Substitutions in a minibinder against fumarylacetoacetate hydrolase

The target is fumarylacetoacetate hydrolase from the Terrabacteria group.

Target sequence: MALLVRTSDGRTDGRAGGERWQLRDGGSAVEAPPLHELLRVPLDEARAVLARAQRAGAAADADAPLLAPVDTQEVWAAGVTYLRSRDGRAEESDHADVYDLVYAADRPEVFFKATAARVVGPGGAVGVRVDSGWDVPEPEVGLVLNSRGELFGYVPGDDVSSRTIEGENPLYLPQAKVYSRSCSLGPGVVPVWDAPQGPLAVAVTIERGGATVYEDATTTASMARSFTELAAWLFAGLDFPDGVVLLTGTGLVPPPEVTLLEGDVVTVRVDGVGELTNPVVRVGRQPAALRTAAETSQLATSWSPSTKPAAWPSAL

Starting binder sequence: MSRKEFKKRHKALRAEFNEIVARFMEDNGLGKKDPRVYALALGAVSTLDSLTIHFDKEQLAKS

Modelled complex:
Amino acid sequence: MALLVRTSDGRTDGRAGGERWQLRDGGSAVEAPPLHELLRVPLDEARAVLARAQRAGAAADADAPLLAPVDTQEVWAAGVTYLRSRDGRAEESDHADVYDLVYAADRPEVFFKATAARVVGPGGAVGVRVDSGWDVPEPEVGLVLNSRGELFGYVPGDDVSSRTIEGENPLYLPQAKVYSRSCSLGPGVVPVWDAPQGPLAVAVTIERGGATVYEDATTTASMARSFTELAAWLFAGLDFPDGVVLLTGTGLVPPPEVTLLEGDVVTVRVDGVGELTNPVVRVGRQPAALRTAAETSQLATSWSPSTKPAAWPSAL
Amino acid sequence: MSRKEFKKRHKALRAEFNEIVARFMEDNGLGKKDPRVYALALGAVSTLDSLTIHFDKEQLAKS
Repeated sequence: MALLVRTSDGRTDGRAGGERWQLRDGGSAVEAPPLHELLRVPLDEARAVLARAQRAGAAADADAPLLAPVDTQEVWAAGVTYLRSRDGRAEESDHADVYDLVYAADRPEVFFKATAARVVGPGGAVGVRVDSGWDVPEPEVGLVLNSRGELFGYVPGDDVSSRTIEGENPLYLPQAKVYSRSCSLGPGVVPVWDAPQGPLAVAVTIERGGATVYEDATTTASMARSFTELAAWLFAGLDFPDGVVLLTGTGLVPPPEVTLLEGDVVTVRVDGVGELTNPVVRVGRQPAALRTAAETSQLATSWSPSTKPAAWPSAL
Repeated sequence: MSRKEFKKRHKALRAEFNEIVARFMEDNGLGKKDPRVYALALGAVSTLDSLTIHFDKEQLAKS
């Protein structure tokens, strides 16, 4: 099974060019084109390029450290994509359930997650916000889509999220999803022609102090929306000249007593695609709420007519 | 409130929302895919989810 990886390689090409792409298969590695070049061309051309690299590519260092397997691609994500378990008989009465009605909506929830530069790679630290009390990993199958919206391959992903901030107000979803180290991808991209056919098994574990504090698994067979449908909705409103990664949502949500803590280790596994492991760190800063209390007392005595802050943008 | 009592009340409220949506659909001759039905169901789901998140947040603060 071939794996397309981005590696940290400070070899003969110098510091600025120390990042390289490889196609790995078993214990061997060959140089490969960067992902953005593979995603700019039709799928059958990308396949032919990788087949030539496999047959005749220059040998590469199979032990070179892995980076996040994206170079110029944005990461987008879908929400509410897995079927939920039903409760007891009362909720199976002759009425449609509100959760089922929301899941049956034609337009899916789709949101921006990360720029390529913000994506954490294998072994890098994922973040939980200092102003959040309940944080979860979201283990997801990532679709690597080319500039034509064709499925090039799969990548494991973690859509790290603040349940606290999301639960405060639906309008805060961007703050719950988009922050430093909130997205990881890796270890590499499995091309669609080398990937398992049919449903993908997805698992997550959280380790704390060397012990497993949470583990669970599901399959994409439990999804209410197909990969094709999600990709079509994403491309309906956006062009991606260098391709895009679409995280396809999660069916696994740990309960609050298992909130992510600094020092935890999260492992996401997608069978036949890969295993992604990331330690957890705290990120960000507390808002200036304590200074605001003191300033509010002083502002109550202000009658100054100035209404325009000096730092307000001068170039509109 | 205990987690058992919360789940009981949450399930009961969910059932009430289901009846409200069903009546709305019947009274207006609307199908399950109608955007007005979706809007009403989304409001109910948002309410139910917010209640769960706030209950769980309060339980964590007690531990």

All structures and binding effects described here come from computation rather than experiment.

What does K11A, in the binder's first helix, do to binding?

Prediction: It greatly destabilizes the complex. K11 only grazes target E91, yet the mutant cannot be placed reliably on the target. So light a contact does not explain so large a loss.

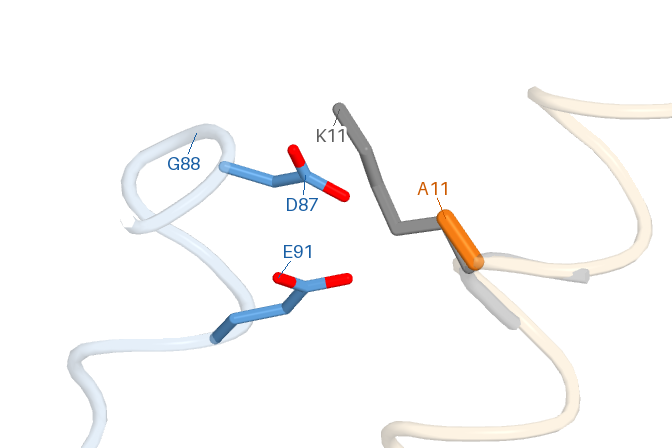
K11A laid onto the earlier design's pose, with the old side chain in gray, the new one in orange, and target D87, G88 and E91 in blue. Each close-up shows one of several predicted models, with close polar atoms joined by dashes; the description keeps to bonds found in a majority of the models.

How does K32L, in the binder's loop, fare?

Prediction: The mutant is expected to bind worse. K32 rests against target L101, and with leucine no dependable binding mode emerges. Pairing leucines looks reasonable, but lysine's charge or flexibility may matter in this loop.

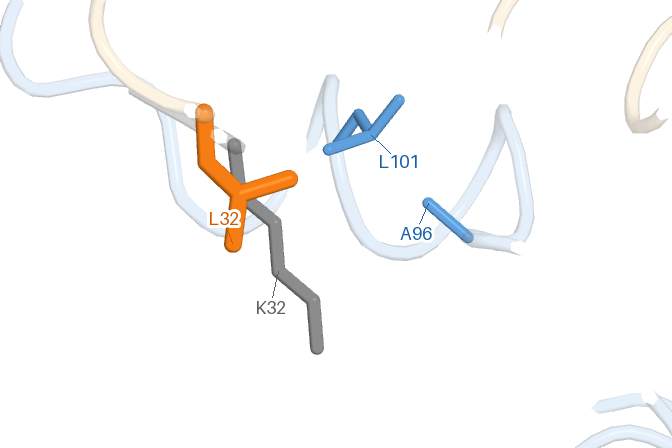
K32L with target A96 and L101.

What is the effect of L48W in the binder's second helix?

Prediction: Computed affinity decreases. L48 lies against target Y99, whereas the mutant's placement is uncertain. The larger tryptophan may not fit beside that ring.

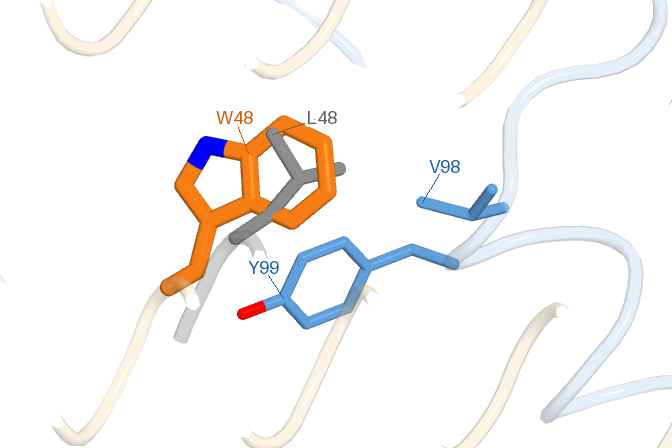
L48W with target V98 and Y99.

What happens with S50D, in the same helix?

Prediction: This substitution is expected to reduce affinity sharply. S50 just reaches target G167, and the aspartate mutant has no well-defined bound arrangement. A larger, negative side chain may be unwelcome so near the target's backbone and its E168.

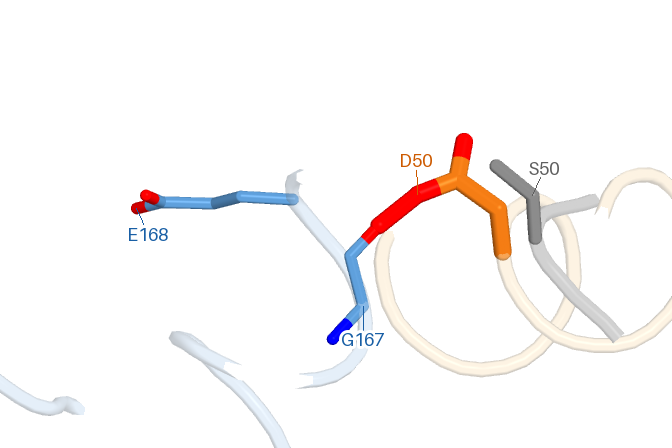
S50D with target G167 and E168.

How does L60F, near the binder's C terminus, affect the complex?

Prediction: It is very harmful to modelled binding. L60 brushes target G133, P256 and E257, but no trustworthy complex is obtained with phenylalanine. Its rigid ring may be harder to accommodate there.

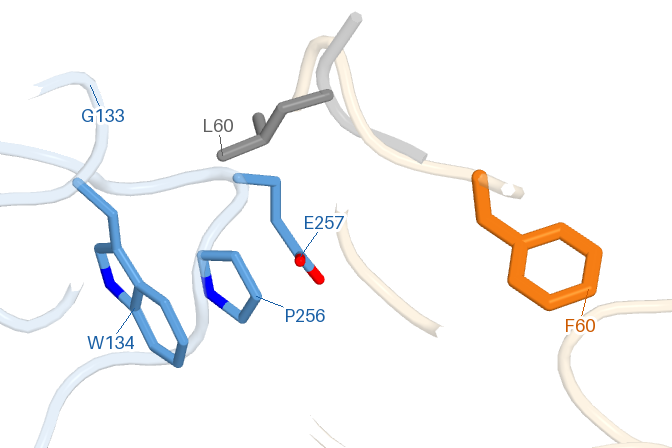
L60F laid onto the earlier design's pose, with target G133, W134, P256 and E257.

What follows from D56N in the second helix?

Prediction: Computed affinity increases greatly, and this mutant becomes the running best. N56 keeps aspartate's packing against target W134 and P256 and adds a hydrogen bond to the P256 backbone. Binder L60 also settles against target W134 and T259. Unlike a carboxylate, an amide can donate a hydrogen bond to a backbone carbonyl. Removing negative charge near target E257 may help as well.

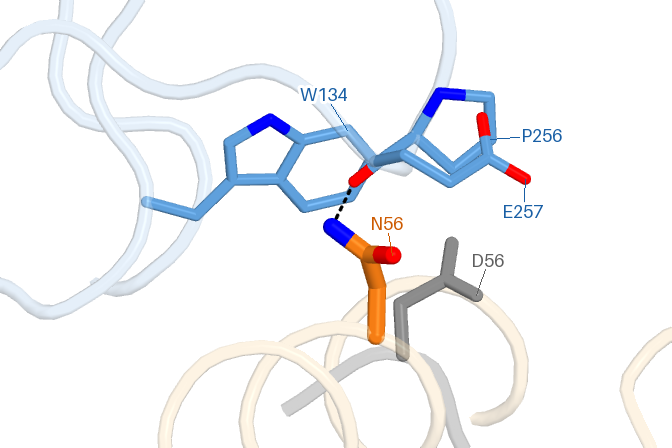
D56N with target W134, P256 and E257.

What does N56Y do at the same position?

Prediction: The mutant is expected to bind far worse, so N56 stays. In place of asparagine's packing and backbone hydrogen bond, there is no convincing docked structure. Tyrosine is also neutral, which suggests that size and shape matter here alongside charge.

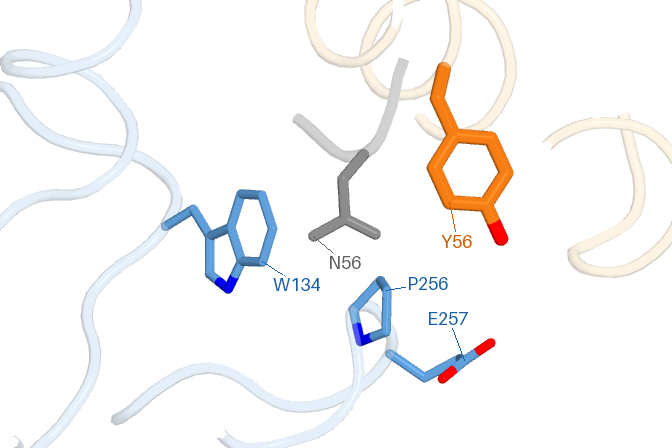
N56Y laid onto the earlier design's pose, with target W134, P256 and E257.

How does V45A, in the second helix, compare with the running best?

Prediction: It is harmless but brings no gain in modelled binding, and V45 is retained. Valine touches target V98, Y99 and V102, while alanine reaches only Y99. The extra nonpolar contact appears dispensable.

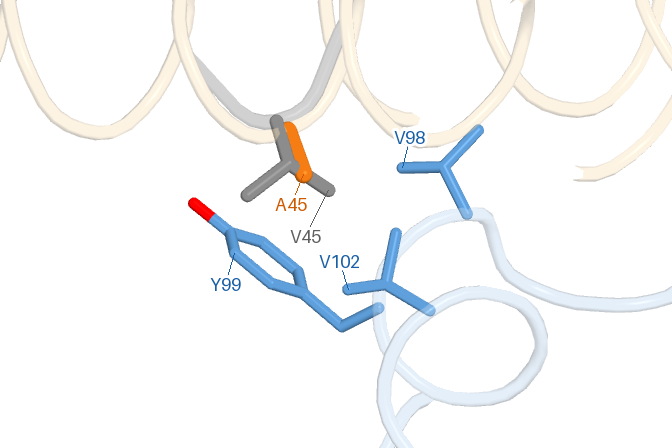
V45A with target V98, Y99 and V102.

What about A22L in the first helix?

Prediction: Expected affinity is essentially unchanged, and A22 stays. Alanine sits against target H95, whereas leucine finds no lasting partner, and binder E19 also loses its H95 contact. Packing on this histidine seems to contribute little.

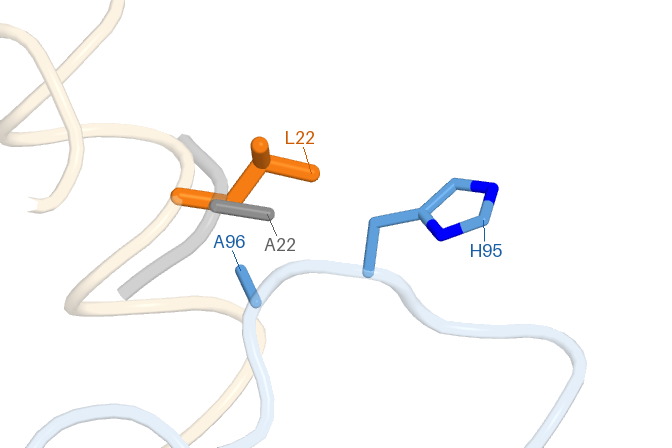
A22L with target H95 and A96.

How does the complex respond to N18L, a helical turn earlier?

Prediction: The modelled complex is strongly destabilized. N18 packs against target D97 and hydrogen-bonds to both D97 and the backbone of target V98. Leucine is similar in size but cannot make those bonds, which probably explains why the mutant lacks a reliable pose.

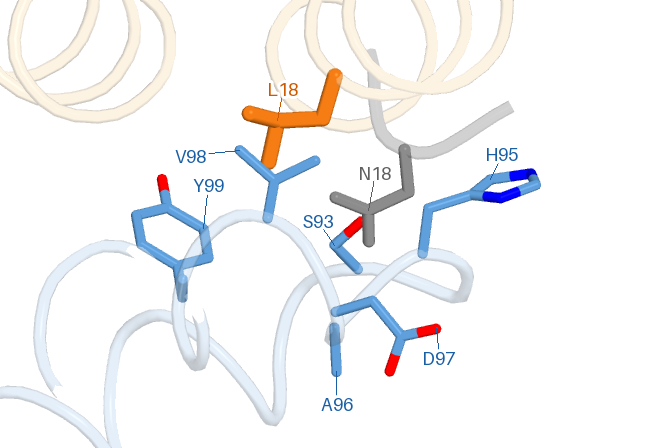
N18L with target residues including H95, D97, V98 and Y99.

What does the neighboring substitution E19A do?

Prediction: It is expected to enhance affinity, and it joins D56N in the running best. E19 leans on target H95, which alanine hardly reaches, and a salt bridge from binder R3 to target E257 also disappears. These lost contacts do not explain the gain. One possibility is that less negative charge suits a target stretch containing E91 and D97.

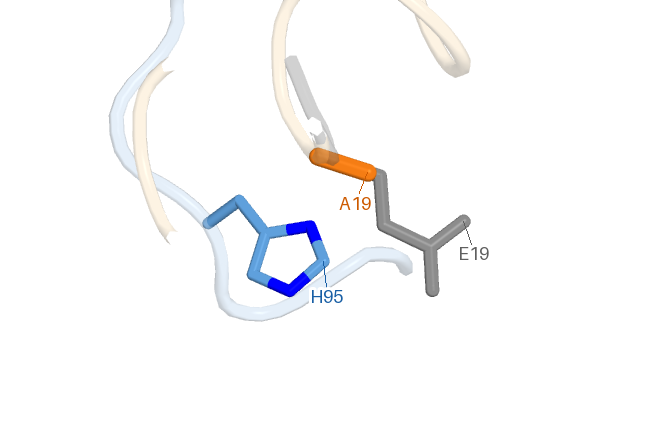
E19A with target H95.

What is the result of R14V, also in the first helix?

Prediction: Modelled affinity decreases. Valine preserves the packing against target Y99 but gives up arginine's salt bridge to target D97. Binder D49 also loses its hold on Y99, and binder A22 leaves target H95. Although the R3 bridge to target E257 returns, the long, positive side chain seems the better fit at position 14.

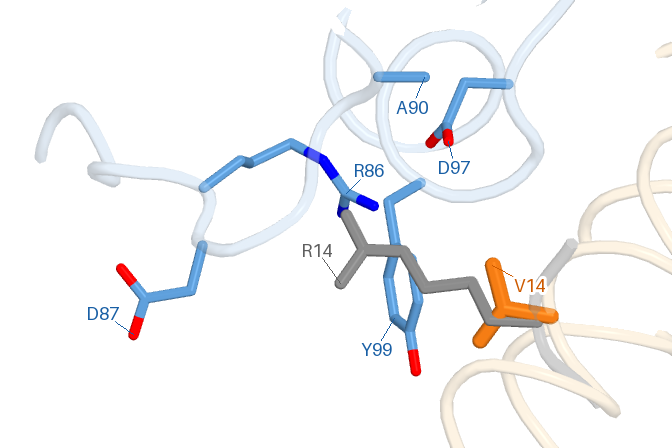
R14V with target residues including D87, D97 and Y99.

How does D49A, in the second helix, change binding?

Prediction: The mutant is expected to bind much worse. D49 packs against target Y99 and hydrogen-bonds to it, while alanine makes no persistent contact. Binder L60 also slips off target E257. Binder R3 gains its E257 bridge and binder V21 meets target L101, but these do not compensate. The polar contact with Y99 is probably important, so removing acidic residues is no general recipe.

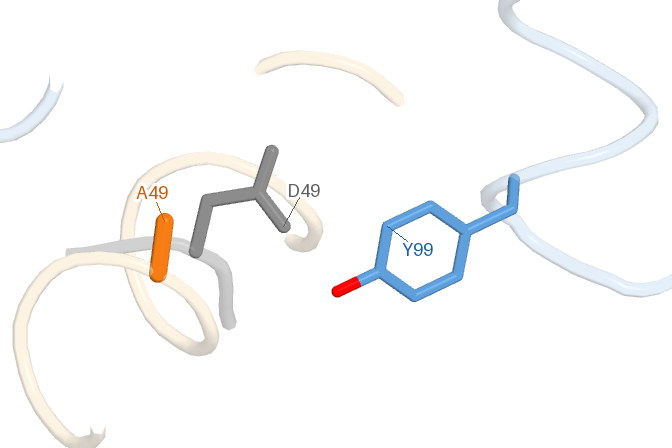
D49A with target Y99.

Back in the binder's loop, what does K32N do?

Prediction: It is harmful to computed affinity. Asparagine still rests on target L101, and binder R3 and K11 gain salt bridges to target E257 and E91, respectively, so the contacts leave the decline unexplained. Both leucine and asparagine fall short here, suggesting a preference for lysine's charge or reach.

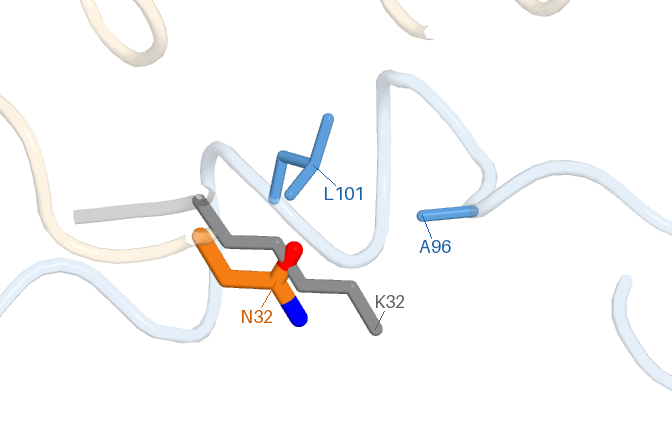
K32N with target A96 and L101.

What comes of R3K, near the binder's N terminus?

Prediction: The substitution is expected to reduce affinity. In the running best, R3 only skims target P256, whereas lysine forms a salt bridge with target E257. However, binder N56 loses its hydrogen bond to the P256 backbone, and binder L60 loses contact with E257. The new bridge may come at the expense of the surrounding fit.

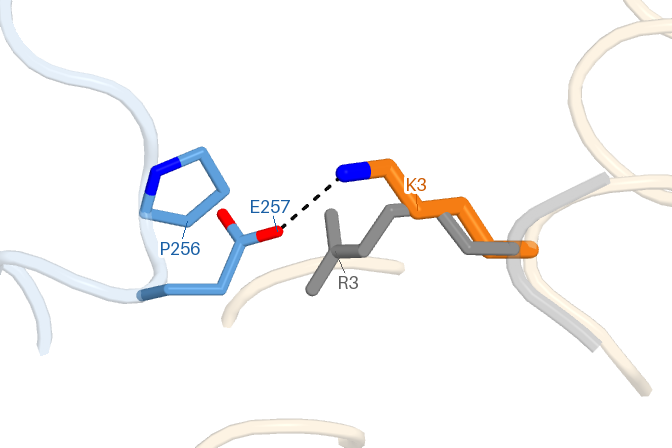
R3K with target P256 and E257.

How does K57V, in the second helix, fare?

Prediction: It stabilizes the modelled complex and is carried forward. Valine packs against target T164, as lysine does, and may provide that contact more economically with its short, nonpolar side chain. Binder R3 now lies against target P256 and bridges to target E257. N56 loses its backbone hydrogen bond, so that bond is apparently not essential.

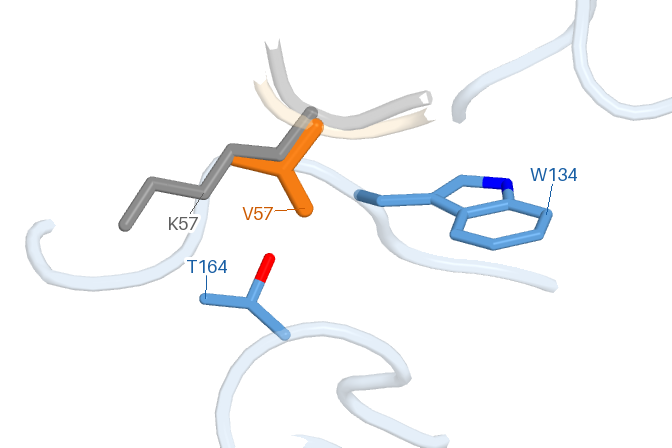
K57V with target W134 and T164.

The best design overall combines E19A, D56N and K57V. It is predicted to bind far better than the start, and its interface is modelled with confidence.

Final binder sequence: MSRKEFKKRHKALRAEFNAIVARFMEDNGLGKKDPRVYALALGAVSTLDSLTIHFNVEQLAKS

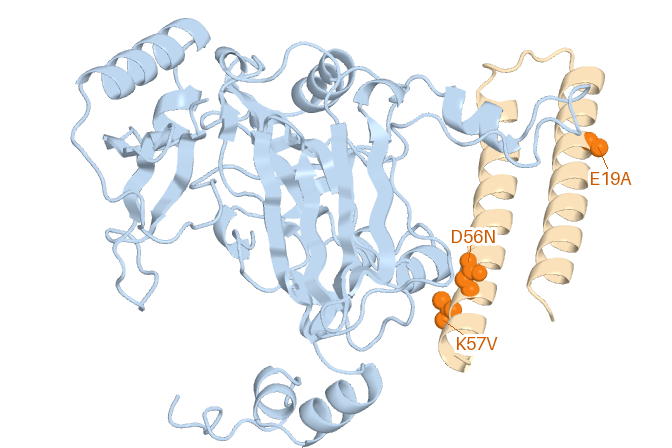
The whole final complex, with the target in pale blue, the binder in pale orange, and side chains that differ from the start as orange spheres.

The predictions favor a binder that meets target D97, V98 and Y99 with specific polar groups: a long, positive side chain at 14, an amide at 18 and a hydrogen-bonding aspartate at 49. Around these, binder Y38, A41, L42, A44, V45 and L48 cover the nonpolar surface of target V98, Y99, L101 and V102. Of that group only 45 and 48 are varied, with alanine tolerated at 45 and leucine preferred to tryptophan at 48. In the loop, lysine is favored at 32, and K33 pairs with target D106.

Near target W134, T164 and P256, the predictions favor a compact, neutral amide at binder position 56, valine at 57, leucine at 60 and arginine at 3. Serine suits position 50, where it hydrogen-bonds to the target's G167 backbone in the final design. Alanine is preferred to glutamate at 19, and lysine to alanine at 11.

The predictions argue against aromatic bulk at 48, 56 and 60, acidic side chains at 19, 50 and 56, and nonpolar replacements at 14, 18 and 49. They also caution against judging a position by its contacts alone, since lightly touching residues can be costly to change and an added salt bridge can accompany lower predicted affinity.